The most distinctive residue of this site is a lysine, a long, positively charged side chain that the starting antibody meets with an aspartate. It belongs to a (2Fe-2S)-binding protein from Myxococcota, a member of a broad class of proteins that hold an iron-sulfur cluster, often to carry electrons. The binder is an antibody Fv, with a heavy chain (HC) and a light chain (LC). Nothing here was tested in the laboratory: the structures and the effects on binding alike were computed by a structure prediction model.

Target sequence: MPTVTIVSLVPGDGPKTAECRLGDTLFDAGAKVSAGIDTACVGKGTCGLCRVKIVAGAEHLNPFTDEERKHLGNVYHITKVRLACRCKLTGDVTIAVVRKK

Starting binder: VH: EVQLVESGGSVVQPGRALRLSCAASGITFSDYDMYWVRQAPGKGLEWLGVILSGSTKAYYADSVKGRFTISRDNSKNTLYLQMNSLRIEDTAVYYCAKANDDYDSYAVFLDVWGQGTTVTVSS VL: QSVLTQPRSVSGSPGQSVTISCTGTSSNIGGGYGVSWYQQHPGKAPKFMIYDDSKRASGVPDRFSGSKSGNTASLIISGLQAEDEADYYCSSVDSNSPGVFGGGTQLTVL

In silico complex, binder last:
Amino acid sequence: MPTVTIVSLVPGDGPKTAECRLGDTLFDAGAKVSAGIDTACVGKGTCGLCRVKIVAGAEHLNPFTDEERKHLGNVYHITKVRLACRCKLTGDVTIAVVRKK
Amino acid sequence: EVQLVESGGSVVQPGRALRLSCAASGITFSDYDMYWVRQAPGKGLEWLGVILSGSTKAYYADSVKGRFTISRDNSKNTLYLQMNSLRIEDTAVYYCAKANDDYDSYAVFLDVWGQGTTVTVSS
Amino acid sequence: QSVLTQPRSVSGSPGQSVTISCTGTSSNIGGGYGVSWYQQHPGKAPKFMIYDDSKRASGVPDRFSGSKSGNTASLIISGLQAEDEADYYCSSVDSNSPGVFGGGTQLTVL
């Protein structure tokens, strides 16, 4: 069962972990532990709000999707940011939630 | 203390090749994406390209694509820029820079810069 | 032709404040990519000053601040000092490029 670790930048907060099934999304993982991943399209990939930074385990996710290119541009290797609702798990992944200001 | 030192800049004729080096110290070099940036005399900064940590994957500005190649040797903590088919407009100070990022945004920034090495292309 | 537009020059007197603007598009500044700012004295390498729109690099005085609204980022320098006389560059990731810079702004302290 893949484990998603969600790191926090809030002082005093420890990381959260979610045990997932193969094929669950990073959005599903975040919802299990109330990680606060933003959304307006409820996982449909049309709003571009469910942004997470991939800290480790990028090889355990599907390739960057066309929906992600539309919202994030063709530079995700540099930013390390993906749309959580478009990332499907095949193994352990560590993420950080990208916050809006 | 993190330091980046460029070398290899010289005066060369158009059409020639030149290889620049950037020696890194004070960091785990293999962990970081590395940038090349240049500045023509009296002009602004121009991004040239980036090589990703842990791979040979690199991305280039259109102005140098096909002529310049970025590589790295992590065992020597050294970044390279191979410049082929040099043109007069490639005359500039060439900087290497270390990329960094911030977990709570997708900002990428260049937190450490070398002192630069000068390339002059003239006949 | 810089992707990010900055004024060519600005000036101020010691003790005053100046603002340097940096205007992009929805593909960079307006797309949520953080803006960084670099200071460059003549003959020197750029120095990292601000990242993610408003966060100061270690050792940068708090009289340097940054902000962003829509497609425009701003570097604000209060309490101007003679050593602040330099060129200033903004930078961002763009949806099609890992690096774009402003054309640079020459700050003169009178």

Residues are numbered sequentially along each chain. The lysine is target K80, paired with HC D33. Around it the target offers more positive charge (R51, K53, R99, K101) and a greasy surface (L72, V75, I78, V81). In the starting model, HC Y103 lay against V7, L9, V55 and A96, HC Y106 against R51 and V81, and LC Y33 against T79. Each round below altered the incumbent, the best design so far, which at first was the starting binder.

Round 1: LC N96→V

A mutation was made to the binder: LC N96→V, in CDR-L3. The predicted outcome for binding was a decline. The asparagine had made only slight contact with target V75, and the model could not place the valine with confidence. So little contact gives no clear reason for the result. The starting binder remained the incumbent.

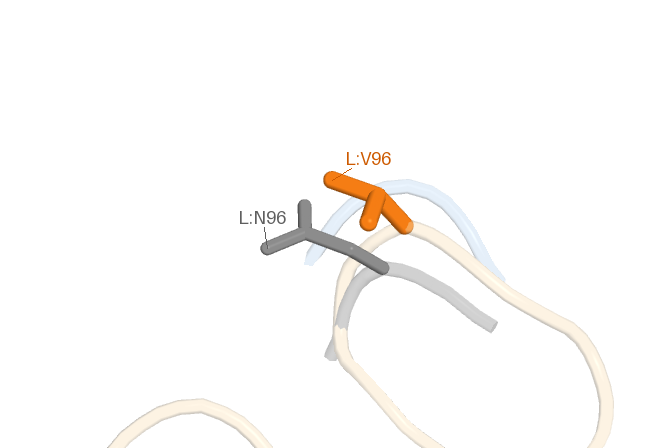
LC N96→V, with the old side chain in gray and the new one in orange; no target residue, which would be blue, is close enough to be drawn. Only one of the repeated predictions is pictured each time, with dashes for its possible hydrogen bonds; the text follows the consensus of the predictions, so the two can differ.

Round 2: HC Y103→L

What HC Y103→L, in CDR-H3, produced, where the target was concerned, was tighter predicted binding. The tyrosine had touched V7, L9, V55 and A96, whereas the leucine kept only L9. Leucine suits a greasy patch, but the contacts shrank, so they do not explain the gain. The leucine was carried forward.

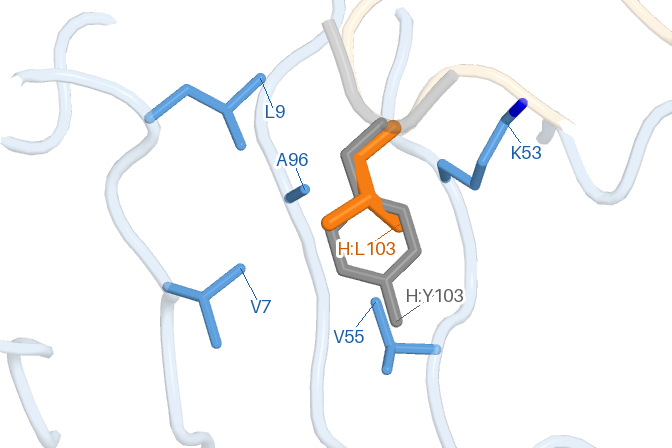
HC Y103→L beside target residues V7, L9, K53, V55 and A96.

Round 3: HC Y106→F

HC Y106→F, in CDR-H3, yielded a binder that, compared to the incumbent, was predicted to grip the target far less firmly. The tyrosine had rested on R51, L72, T79 and V81; the phenylalanine had no reliable position in the model. The two side chains differ only by a hydroxyl, so its loss may have mattered in this setting. The incumbent kept Y106.

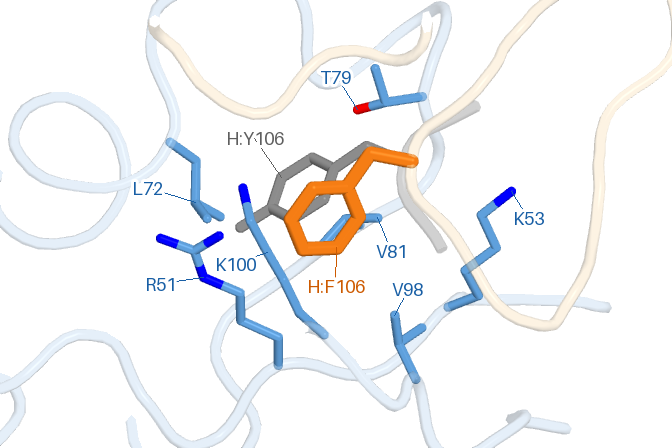
HC Y106→F among target residues R51, K53, L72, T79, V81, V98 and K100.

Round 4: HC L103→Y / LC S95→F / LC P98→L

The predicted effect of HC L103→Y / LC S95→F / LC P98→L on binding was positive. Tyrosine returned to HC 103 and covered V55 and A96 instead of L9. In CDR-L3, F95 spread over H71, L72 and G73 while keeping the backbone pairing with N74 that S95 had made; L98 touched H77 and I78 only lightly, where P98 had sat against I78. HC D101 lost its salt bridge with K53. The added aromatic surface of F95 may have helped, but the three mutations came together and none can be credited alone. All three joined the incumbent.

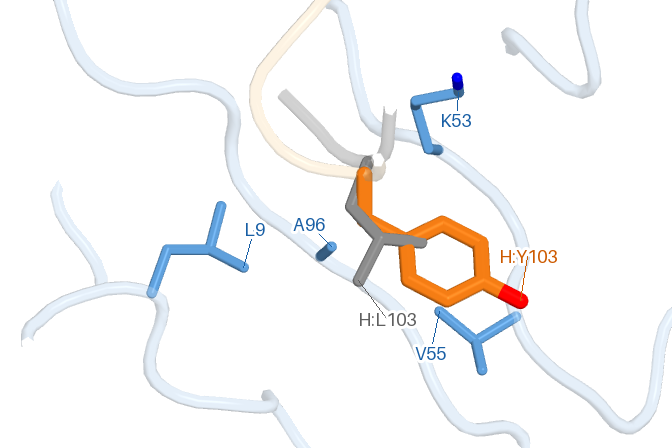
HC L103→Y beside target residues L9, K53, V55 and A96.

Round 5: HC Y59→K / HC Y106→I / LC Y33→F

According to the prediction, the HC Y59→K / HC Y106→I / LC Y33→F variant bound the target far worse than the incumbent. Y59 had covered H77; Y106 had lain on R51, K53, V81 and V98 and hydrogen-bonded to the backbone of R51; LC Y33, in CDR-L1, had bonded to the backbone of L72 and covered L72, V75, T79 and V81. None of the replacements could be placed confidently. Two aromatic rings were lost, a plausible cause, but the round cannot separate the three mutations. The incumbent was unchanged.

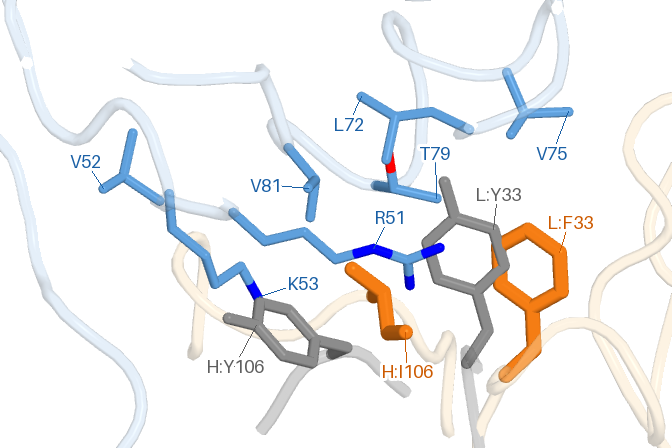
HC Y106→I and LC Y33→F, laid onto the earlier design's pose, near target residues R51, V52, K53, L72, V75, T79 and V81.

Round 6: HC Y106→F / LC G32→N

Two mutations were made to the binder: HC Y106→F / LC G32→N. The predicted outcome for binding was an improvement. F106 gave up the tyrosine's hydrogen bond to R51 but still covered R51, K53, V81 and V98, and added V52. At LC 32, in CDR-L1, the backbone hydrogen bond to R51 was the same before and after. Phenylalanine had fared badly here in Round 3, so its value probably depends on its surroundings, and the share due to N32 is unknown. Both mutations were carried forward.

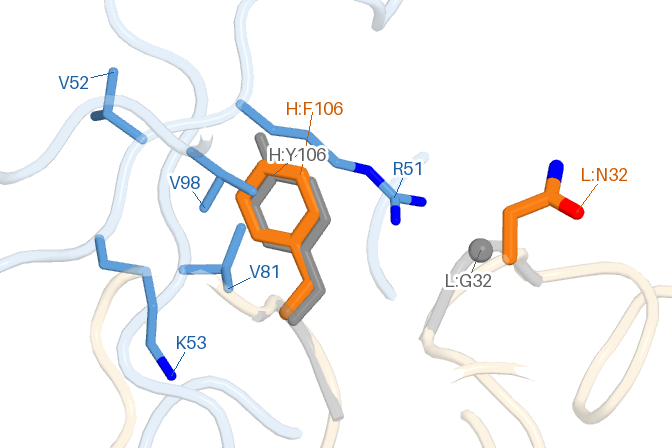
HC Y106→F and LC G32→N near target residues R51, V52, K53, V81 and V98.

Round 7: HC D33→H

What HC D33→H, in CDR-H1, produced, where the target was concerned, was far weaker predicted binding. D33 had formed the salt bridge with K80; H33 made only light contact with K80 and I78. Histidine has no negative charge to offer a lysine, which probably accounts for much of the loss. The incumbent kept D33.

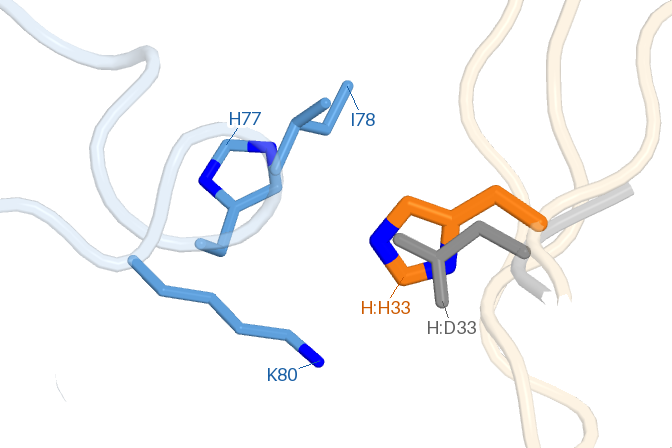
HC D33→H beside target residues H77, I78 and K80.

Round 8: HC Y59→F / LC V93→I / LC L98→P

HC Y59→F / LC V93→I / LC L98→P yielded a binder that, compared to the incumbent, was predicted to grip the target far less firmly. F59 covered I78 as well as H77, I93 held V75 and T79 as V93 had, and P98 sat more fully on I78. Elsewhere, HC D104 lost its hydrogen bond to the backbone of R99. That loss may have contributed, but the triple change does not say which mutation was responsible. The incumbent stood.

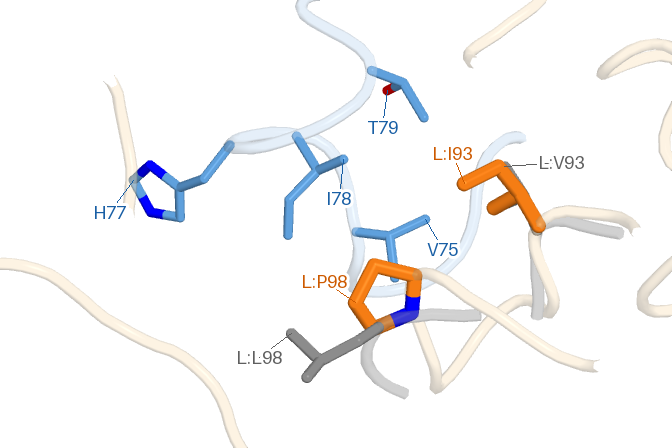
LC V93→I and LC L98→P near target residues V75, H77, I78 and T79.

Round 9: LC V93→I / LC L98→P

The predicted effect of LC V93→I / LC L98→P on binding was strongly negative. The local contacts matched those of Round 8: I93 on V75 and T79, P98 on I78. The D104 bond to R99 was again missing. With HC Y59 intact, the decline evidently did not need Y59→F. The incumbent was retained.

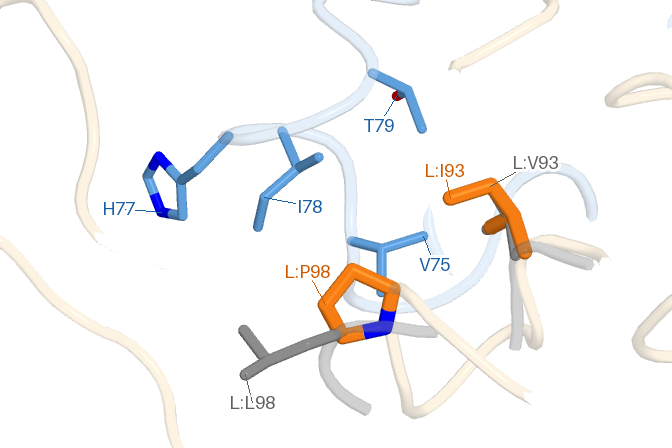
LC V93→I and LC L98→P near target residues V75, H77, I78 and T79.

Round 10: HC Y59→F

According to the prediction, the HC Y59→F variant bound the target about as well as the incumbent. Both side chains, in CDR-H2, lay on H77. The aromatic ring was kept and only a hydroxyl lost, which fits a neutral result. With no gain to adopt, the incumbent kept Y59.

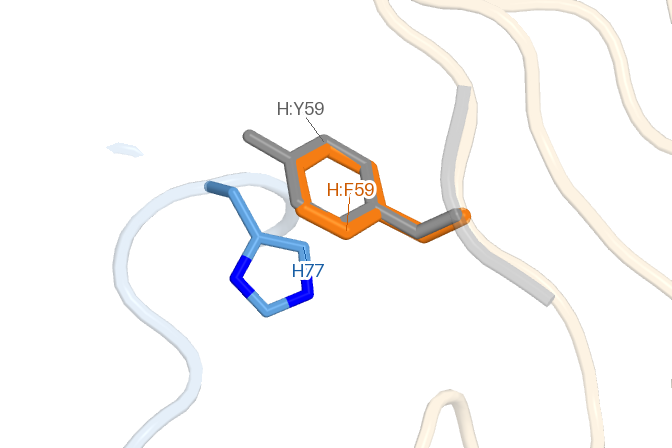
HC Y59→F against target residue H77.

Round 11: HC D102→I / LC Y33→H / LC L98→P

Three mutations were made to the binder: HC D102→I / LC Y33→H / LC L98→P. The predicted outcome for binding was a large decline. I102 replaced a backbone hydrogen bond to K53 with side-chain contact. H33 made only light contact with R51 and L72, where Y33 had covered five residues and bonded to the backbone of L72. P98 again sat on I78. The smaller ring at LC 33 may have cost contact, but blame cannot be divided. The incumbent did not change.

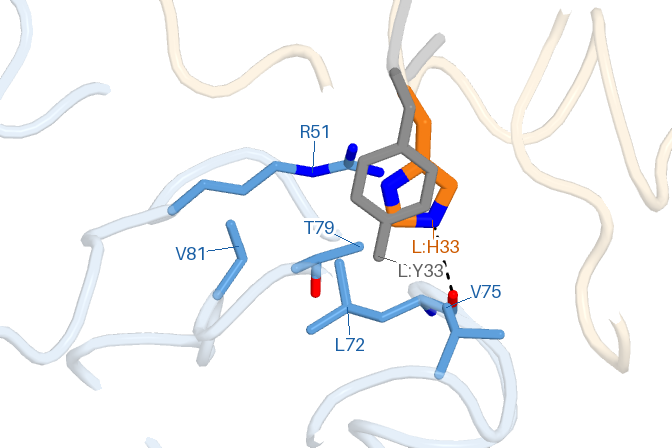
LC Y33→H among target residues R51, L72, V75, T79 and V81.

Round 12: HC Y59→F / LC L98→P

What HC Y59→F / LC L98→P produced, where the target was concerned, was far weaker predicted binding. F59 touched H77 and I78, and P98 sat on I78. Since Y59→F alone had been neutral, the comparison points to L98→P. The contacts with I78 grew, so they do not explain the harm, though D104 again lost its bond to R99. The incumbent kept L98.

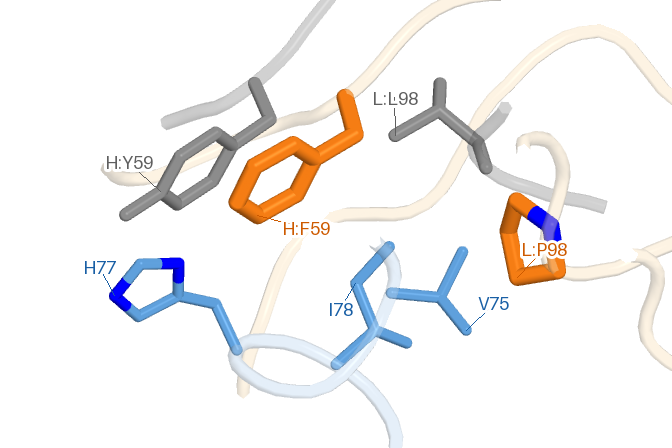
HC Y59→F and LC L98→P near target residues V75, H77 and I78.

Round 13: HC Y103→T

HC Y103→T yielded a binder that, compared to the incumbent, was predicted to grip the target less firmly. Y103 had covered K53, V55 and A96; T103 reached only A96. Threonine is much smaller than tyrosine or leucine, and probably leaves this patch underfilled. Y103 stayed.

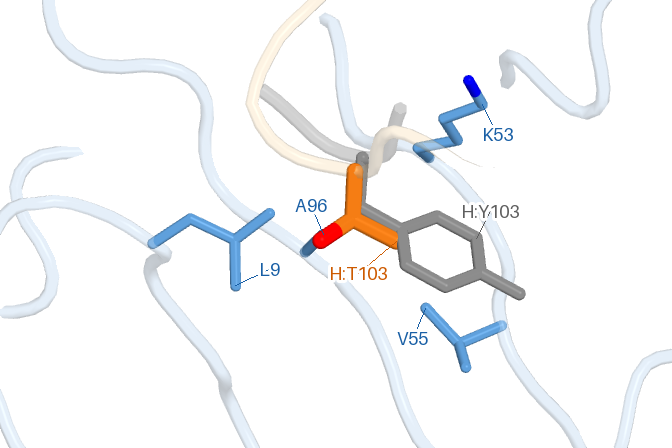
HC Y103→T beside target residues L9, K53, V55 and A96.

Round 14: LC D52→S

The predicted effect of LC D52→S on binding was strongly negative. D52, in CDR-L2, had touched K101 only lightly, and S52 made no lasting contact. Losing a negative charge near a lysine is a plausible cause, although so slight a contact hardly accounts for so large a drop. The incumbent kept D52.

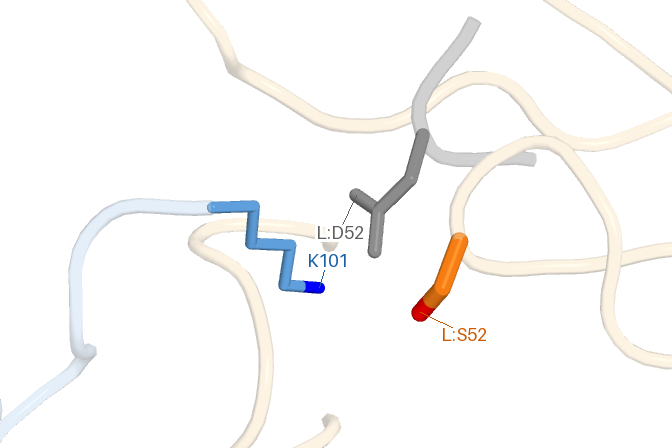
LC D52→S near target residue K101.

Round 15: LC L98→P / LC G99→F

According to the prediction, the LC L98→P / LC G99→F variant bound the target about as well as the incumbent. P98 covered V75 and I78, and F99 added an aromatic ring on I78 where G99 had made no steady contact. That greasy contact may have offset the cost of P98 seen in Round 12. The incumbent was left as it was.

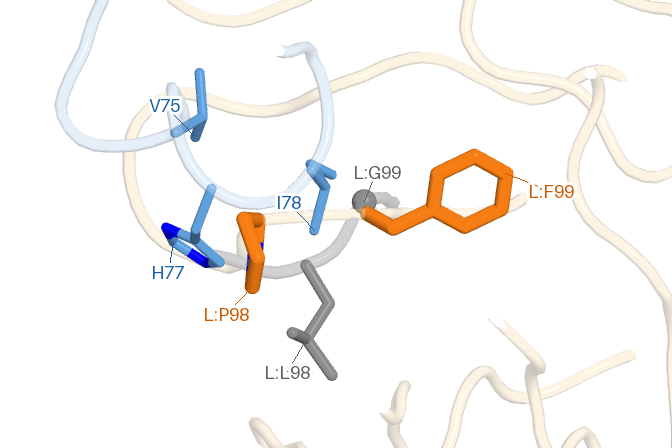
LC L98→P and LC G99→F near target residues V75, H77 and I78.

Round 16: HC Y59→F / LC K55→F

Two mutations were made to the binder: HC Y59→F / LC K55→F. The predicted outcome for binding was essentially no change. F59 stayed on H77. In CDR-L2, F55 covered K101 as K55 had, without placing one positive charge near another. Removing that repulsion brought no visible benefit, perhaps because HC Y103 lost its contacts with V55 and A96. The incumbent was kept.

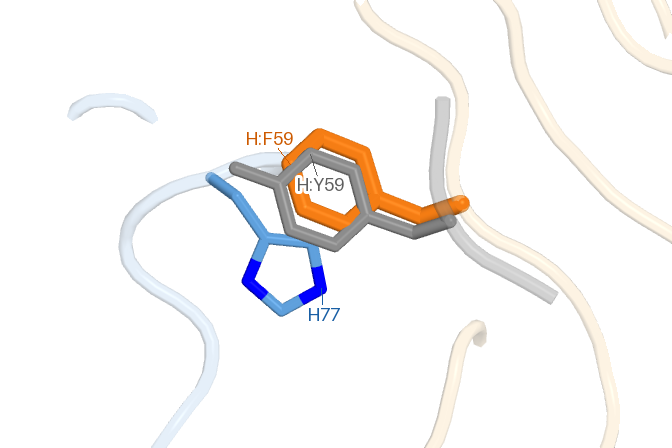
HC Y59→F against target residue H77.

Round 17: LC Y33→P

What LC Y33→P produced, where the target was concerned, was far weaker predicted binding. Y33 had covered R51, L72, V75, T79 and V81 and bonded to the backbone of L72; P33 held nothing steadily. The backbone hydrogen bonds from LC G31 and N32 to R51 vanished too. Proline has neither an aromatic ring nor a hydroxyl, which likely explains much of the loss. The incumbent kept Y33.

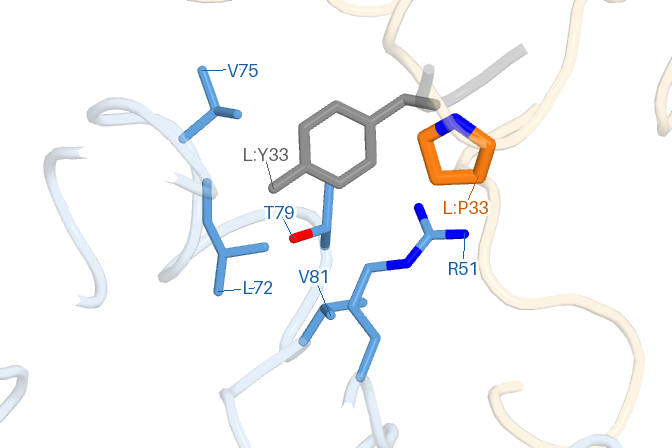
LC Y33→P among target residues R51, L72, V75, T79 and V81.

What the target wants

The overall best was therefore the design from Round 6, predicted to bind far better than the starting binder, with moderate confidence in its interface. It differed by HC Y106→F, LC G32→N, LC S95→F and LC P98→L.

Final binder: VH: EVQLVESGGSVVQPGRALRLSCAASGITFSDYDMYWVRQAPGKGLEWLGVILSGSTKAYYADSVKGRFTISRDNSKNTLYLQMNSLRIEDTAVYYCAKANDDYDSFAVFLDVWGQGTTVTVSS VL: QSVLTQPRSVSGSPGQSVTISCTGTSSNIGGNYGVSWYQQHPGKAPKFMIYDDSKRASGVPDRFSGSKSGNTASLIISGLQAEDEADYYCSSVDFNSLGVFGGGTQLTVL

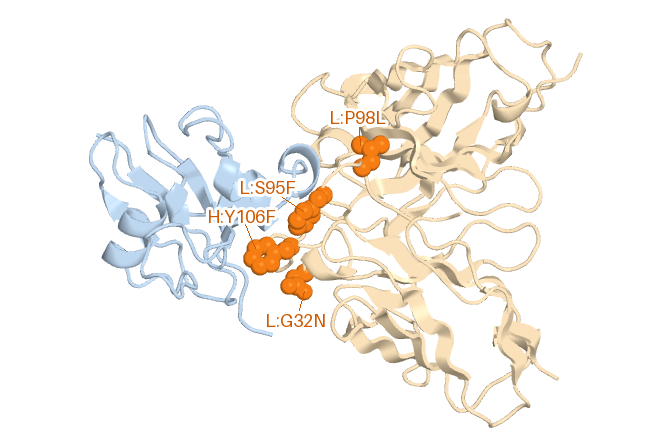
The whole final complex, with the target in pale blue, the binder in pale orange, and the side chains that differ from the start as orange spheres.

The predictions favored a negative charge at HC 33 to meet K80, and the aspartate at LC 52 near K101. They favored tyrosine at LC 33, over L72, V75, T79 and V81; proline there was costly by itself, while phenylalanine and histidine were tried only in company. At HC 103 they favored a sizeable side chain, tyrosine or leucine, over threonine. At HC 59, tyrosine and phenylalanine served H77 equally well.

Other lessons keep their doubt. Phenylalanine at HC 106 belonged to the best design, yet failed in an earlier setting. Phenylalanine at LC 95 covered H71 and L72, but arrived with two other mutations. Proline at LC 98 was best avoided unless phenylalanine stood at LC 99, and valine at LC 96 was also disfavored. More contact did not always mean tighter predicted binding, so a designer would do well to protect the charge pairs and the aromatic residues before adding surface elsewhere.